Q: The target is a DUF551 domain-containing protein from Pontibacter: MNKEWIPSSEQLPELRQNILATIDEHGHPTVVACWYVGDNRIKMDSSPNAKTYDFSIVKAWIPFPKPYMELEPK

The starting antibody Fv, numbered sequentially along its heavy (HC) and light (LC) chains, is: VH: QVQLQESGPGLVKPSQTLSLSCTVSGGSITTSGLYWSWIRQYPGKGLEWIGYISYSGRTRYNPSLKSRITISQHTSENQFSLKLNSVTVADTAVYYCARLNNGEDDTFGFDIWGQGTMVTVSS VL: QSVLTQPPSASGSPGQSVTISCTGTSSDIGYIDYVSWYQHHPGKAPKLIISEVSNRPSGVPDRFSGSKSGNTASLTVSGLQAEDEAEYYCSSLTYTNVFVFGGGTKLTVL

Folding the sequences together gives this model.
Amino acid sequence: MNKEWIPSSEQLPELRQNILATIDEHGHPTVVACWYVGDNRIKMDSSPNAKTYDFSIVKAWIPFPKPYMELEPK
Amino acid sequence: QVQLQESGPGLVKPSQTLSLSCTVSGGSITTSGLYWSWIRQYPGKGLEWIGYISYSGRTRYNPSLKSRITISQHTSENQFSLKLNSVTVADTAVYYCARLNNGEDDTFGFDIWGQGTMVTVSS
Amino acid sequence: QSVLTQPPSASGSPGQSVTISCTGTSSDIGYIDYVSWYQHHPGKAPKLIISEVSNRPSGVPDRFSGSKSGNTASLTVSGLQAEDEAEYYCSSLTYTNVFVFGGGTKLTVL
């Protein structure tokens, strides 16, 4: 993946955008898949009642990539 | 009960700016987690999302219309507005304002709509 | 044209079930959990009846249900009643974070 990470201080994700997020756990950066659910909150699970977390734990993010797809007729 | 009502002119000439207002009653447009949206319905076609403004004033616009749209918050009147520049006959539609509920009570979607207002673009 | 494809009409007799389809791409439907359905009676405001594929907002009768398989979302109305006669629209928040809609389905109760 050759995308540049977007620092959270520069730009917030769009409402309900699926992202890869760098979070800092105990001094160790970890990449997680999550959704930006607005209100400076993220979800790690897509279910409606999933726990939300403060977006401040995200140091940088990129849009979640589209899945690899075989060549398909249009 | 929260209610939304569109207001504005029903007839606009080509090349002019379409200006609409949505008055919200029974709730505040600055309530956290709520997004205030414009959606239009073409004659003989489906619905098209125009854009929204969040409770905090952050906007997002449909890329197909982005250069012509301004959505604004008017918190003292509890209103939000749409300006669509440089209209043509193709902009003739019923225009709705709608509240986008962002997950409160397990709901993500446009859960409250106005009645709609017909806007005709014609010479 | 509408981004999502719905049949223009559907019909059923009282007490029967009708399913309305909503077809898009993997980016519009297949990989998307933010699919919703709206009921619109002429002269009234649209009403949200299904959110996030299958969730029924409070106050919506349980005879309305939603599902998704592949690139097609479906709304099923069981136990049809006369008041179910309306236009039904699907919507999705796509992979590029744009709300898109179907062209609508006019449901007739015979």

A: All structures and effects here are computed predictions, not measurements.

Q: What does HC Y35R, in CDR-H1, do?

A: It is predicted to boost binding. Like tyrosine, arginine lies against target L15, but it adds a salt bridge to target D39. That pairing plausibly outweighs the hydrogen bonds lost from HC S32 and R58. This design becomes the baseline.

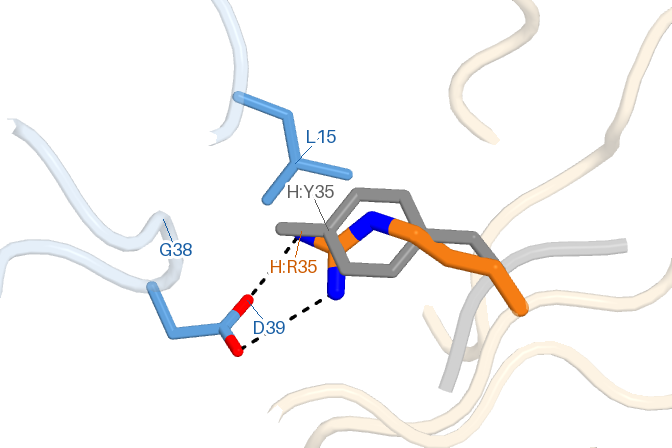
HC Y35R is shown near target L15, G38 and D39, with the old side chain gray, the new one orange and the target blue. Here and below, any dashes link polar atoms that lie close in one sampled model; the text follows the consensus of the predictions, so the two can differ.

Q: What about HC G33R, HC R60G and LC S26G together?

A: The calculation strongly disfavors them and cannot place the antibody reliably. Glycine at HC 60 gives up a salt bridge to target E14, while arginine at HC 33 may crowd target D39. LC S26 only grazes target M69 in the baseline. No edit can be blamed individually.

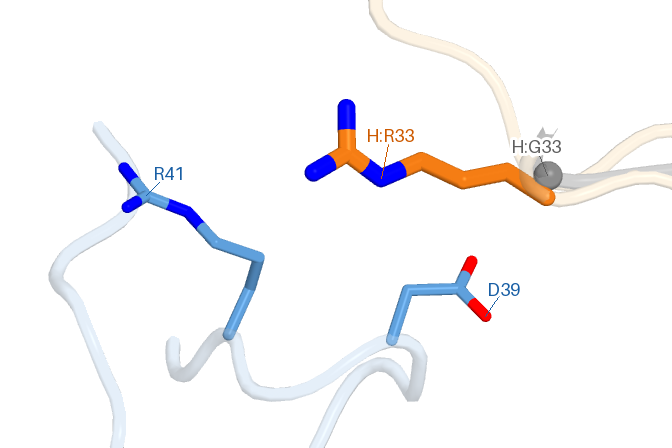
HC G33R is overlaid on the earlier pose near target D39 and R41.

Q: And HC N102R, in CDR-H3?

A: It is expected to hurt greatly, leaving the pose uncertain. Asparagine hydrogen-bonds to target R16 and the backbone of target V37. Arginine is probably too long for those bonds, and would put a positive charge beside R16.

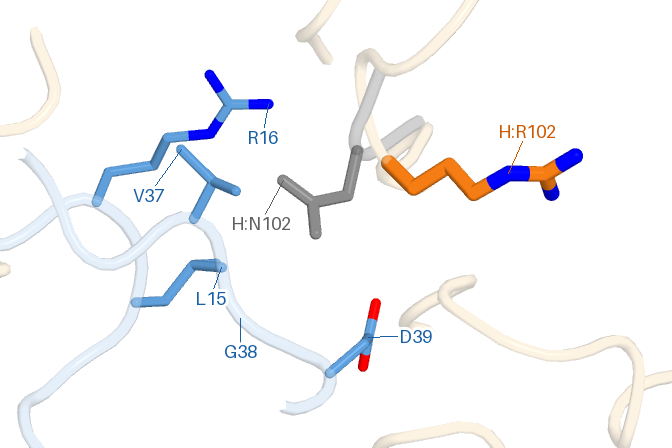
HC N102R is overlaid on the earlier pose near target R16, V37 and D39.

Q: How do HC Y55G, L100F and D106H fare?

A: They are predicted to be highly deleterious, with no dependable pose. Glycine removes the tyrosine that contacts and hydrogen-bonds to target D39. Phenylalanine adds bulk near target L15, and histidine replaces an aspartate resting against target P48 and N49. Any of these could contribute.

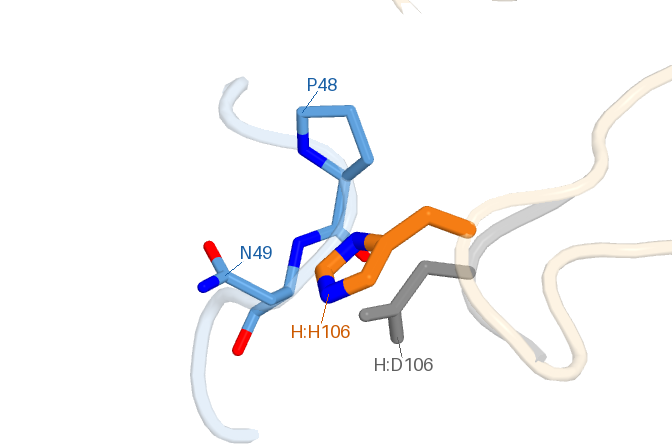
HC D106H is overlaid on the earlier pose near target P48 and N49.

Q: What happens with HC F108D, LC D33M and LC L93D?

A: Predicted binding diminishes sharply, and the placement is unreliable. In the baseline, HC F108 lies against target L15 and R16, LC L93 against R16, and LC D33 brushes target W35 and S46. Aspartates might seem to suit R16, but losing two nonpolar side chains may cost more than charge repays.

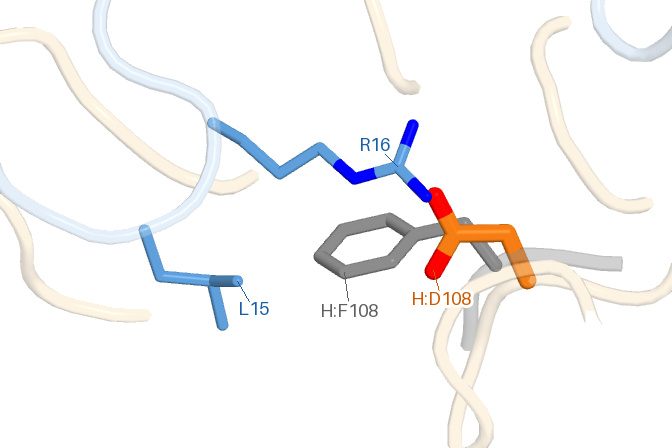
HC F108D is overlaid on the earlier pose near target L15 and R16.

Q: What about LC D33Y alone, in CDR-L1?

A: It is expected to hurt. Aspartate makes only glancing contact with target W35 and S46, and tyrosine yields no trustworthy pose, so the contacts explain little. The ring may be too large here.

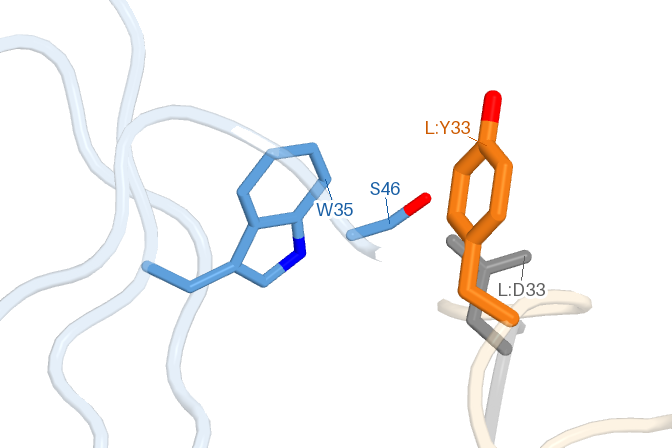
LC D33Y is shown near target W35 and S46.

Q: And HC F108P with LC D33N?

A: The pair is heavily disfavored by the calculation, with the pose unresolved. Proline removes the ring covering target L15 and R16 and could distort CDR-H3. Asparagine keeps the size of LC D33 but drops its charge, and their effects cannot be separated.

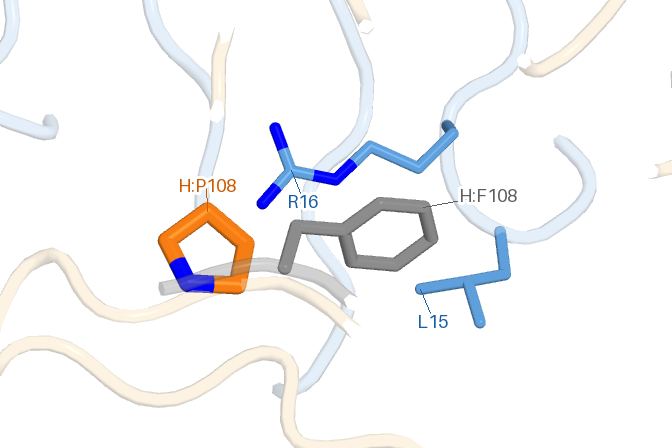
HC F108P is shown near target L15 and R16.

Q: What does HC F108Y do?

A: It is predicted to diminish binding greatly, again without a reliable pose. Tyrosine adds only a hydroxyl, which suggests that the space against target L15 and R16 is snug and suits a wholly nonpolar ring.

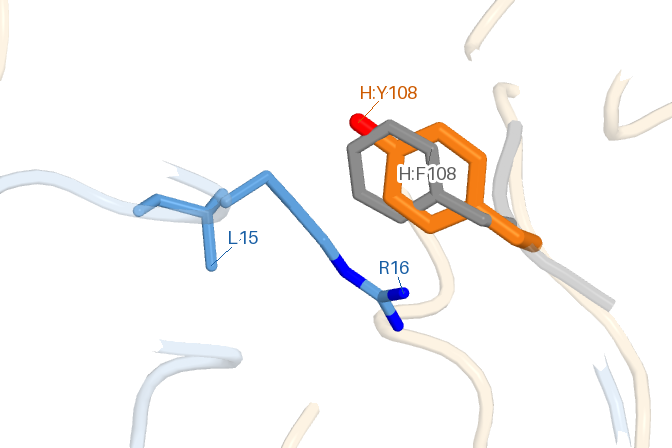
HC F108Y is overlaid on the earlier pose near target L15 and R16.

Q: How about LC E52L, in CDR-L2?

A: The calculation strongly disfavors it and settles on no clear pose. Glutamate forms a salt bridge with target R16 and touches target P48. Leucine could still meet the proline but cannot pair with arginine, the likely cost.

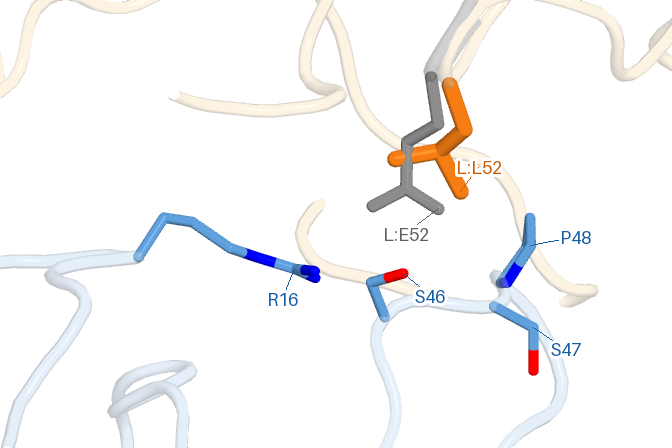
LC E52L is overlaid on the earlier pose near target R16 and P48.

Q: What comes of HC R60K with LC S27A?

A: Together they are predicted to be neutral. Lysine keeps the salt bridge to target E14, so either positive side chain seems to serve. Alanine loses a faint contact with target K66, and LC Y34 slips off target W35. The baseline stays.

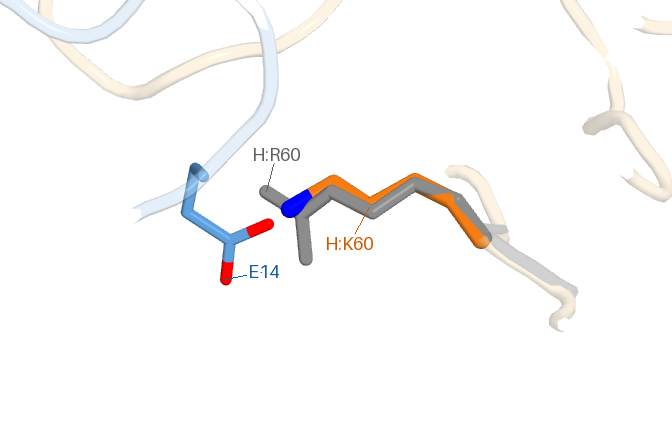
HC R60K is shown near target E14.

Q: And HC T107V, LC I32M and LC Y34W?

A: These are expected to help. In CDR-L1, tryptophan keeps tyrosine's contacts with target R16 and W35, including the hydrogen bond to the R16 backbone, and also reaches target S46. Methionine adds a contact with W35 that isoleucine lacks. HC 107 has no lasting target contact either way. Broader coverage around W35 may explain the gain, and all three edits enter the baseline.

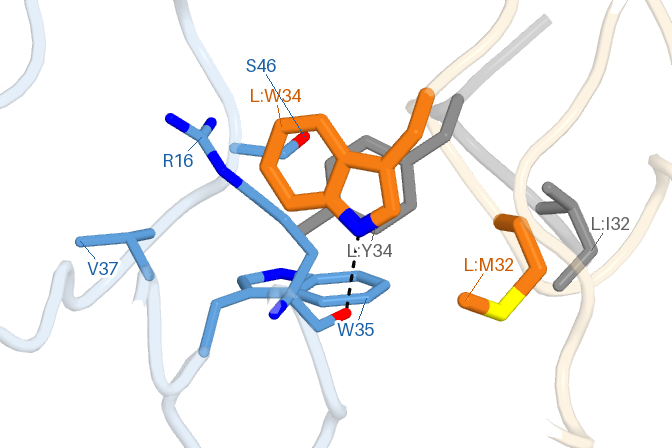
LC Y34W and I32M are shown near target R16, W35, V37 and S46.

Q: What if HC R35Y and LC W34Y restore both tyrosines?

A: That is predicted to be very deleterious. HC 35 still touches target L15 but loses its salt bridge to D39. LC 34 still touches target R16 but loses the backbone hydrogen bond and its contacts with target W35 and S46. Either loss could matter.

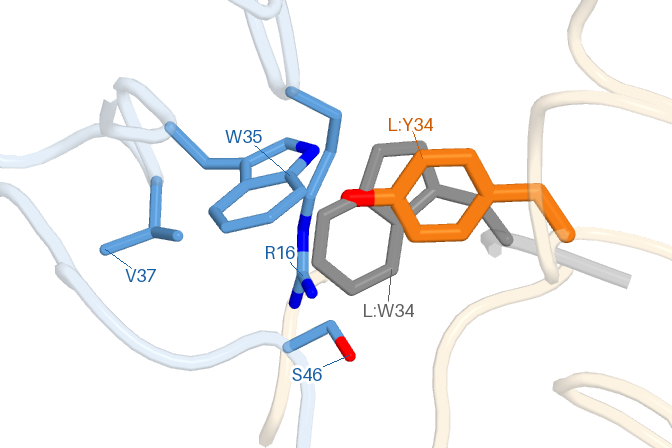
LC W34Y is shown near target R16, W35, V37 and S46.

Q: How do HC L34Y, in CDR-H1, and HC S56D, in CDR-H2, fare?

A: The calculation favors them, and both join the baseline. Neither position holds a steady target contact before or after. HC D106 gains a contact with target N49, but the contacts leave the improvement largely unexplained.

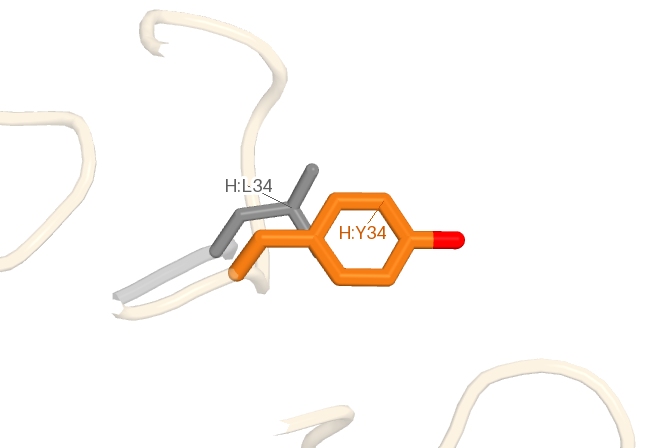
HC L34Y is shown, with no target residue close enough to draw.

Q: What about HC Y55R, LC E52L and LC L93F?

A: They are expected to hurt severely, and the pose is in doubt. Arginine replaces the tyrosine bonded to target D39, phenylalanine enlarges a contact with target R16, and leucine removes the salt bridge to R16. LC E52L is already disfavored alone, so this says little about the other two.

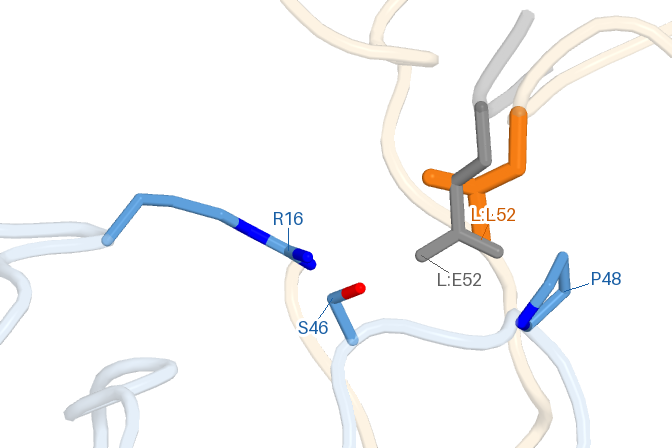
LC E52L is shown near target R16, S46 and P48.

Q: And HC V107A with LC W34Y?

A: Predicted binding diminishes greatly. Tyrosine again keeps only the side-on contact with target R16, losing the backbone hydrogen bond and target W35 and S46. HC 107 stays without steady contact, yet neighboring HC D106 loses target P48 and N49, so alanine may contribute by shifting the loop.

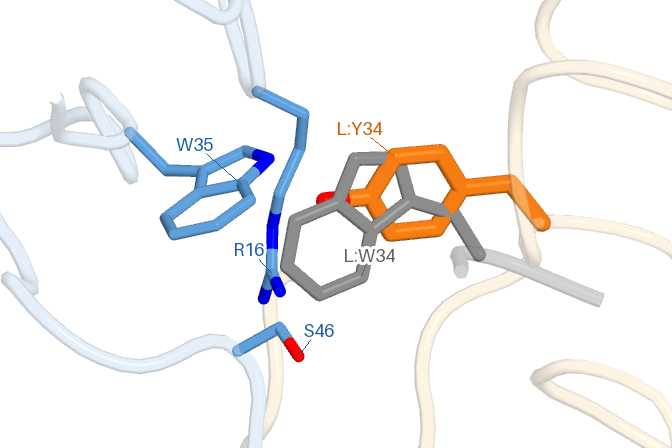
LC W34Y is shown near target R16, W35 and S46.

Q: Which design is best overall?

A: The one carrying HC L34Y, Y35R, S56D and T107V with LC I32M and Y34W. It is strongly favored over the start, although its predicted interface is only moderately confident.

Its sequence is: VH: QVQLQESGPGLVKPSQTLSLSCTVSGGSITTSGYRWSWIRQYPGKGLEWIGYISYDGRTRYNPSLKSRITISQHTSENQFSLKLNSVTVADTAVYYCARLNNGEDDVFGFDIWGQGTMVTVSS VL: QSVLTQPPSASGSPGQSVTISCTGTSSDIGYMDWVSWYQHHPGKAPKLIISEVSNRPSGVPDRFSGSKSGNTASLTVSGLQAEDEAEYYCSSLTYTNVFVFGGGTKLTVL

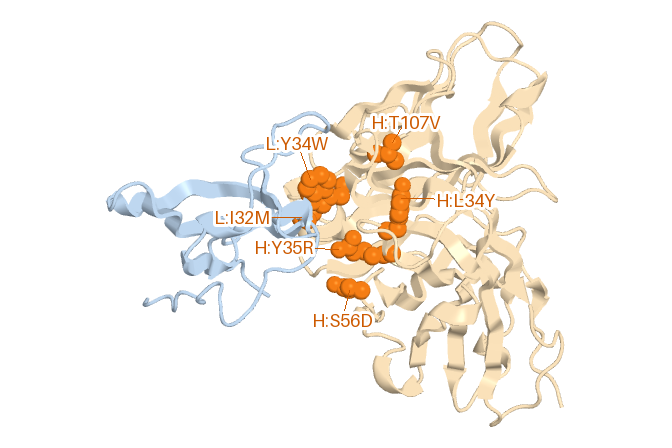
The final complex is shown with the target pale blue, the binder pale orange and the changed side chains as orange spheres.

Q: What does this target want from a binder?

A: The predictions favor a close fit around target L15 and R16: phenylalanine at HC 108, a compact hydrogen-bonding asparagine at HC 102, and glutamate at LC 52 to pair with R16. They also favor positive partners for the target's acids, with arginine at HC 35 for D39 and arginine or lysine at HC 60 for E14.

With less certainty, since these positions change only alongside others, they favor tryptophan at LC 34 spanning target R16, W35 and S46, tyrosine at HC 55 against target D39, and leucine at LC 93 against R16.

They argue against arginine at HC 102, leucine at LC 52, tyrosine at LC 33, and even an added hydroxyl at HC 108.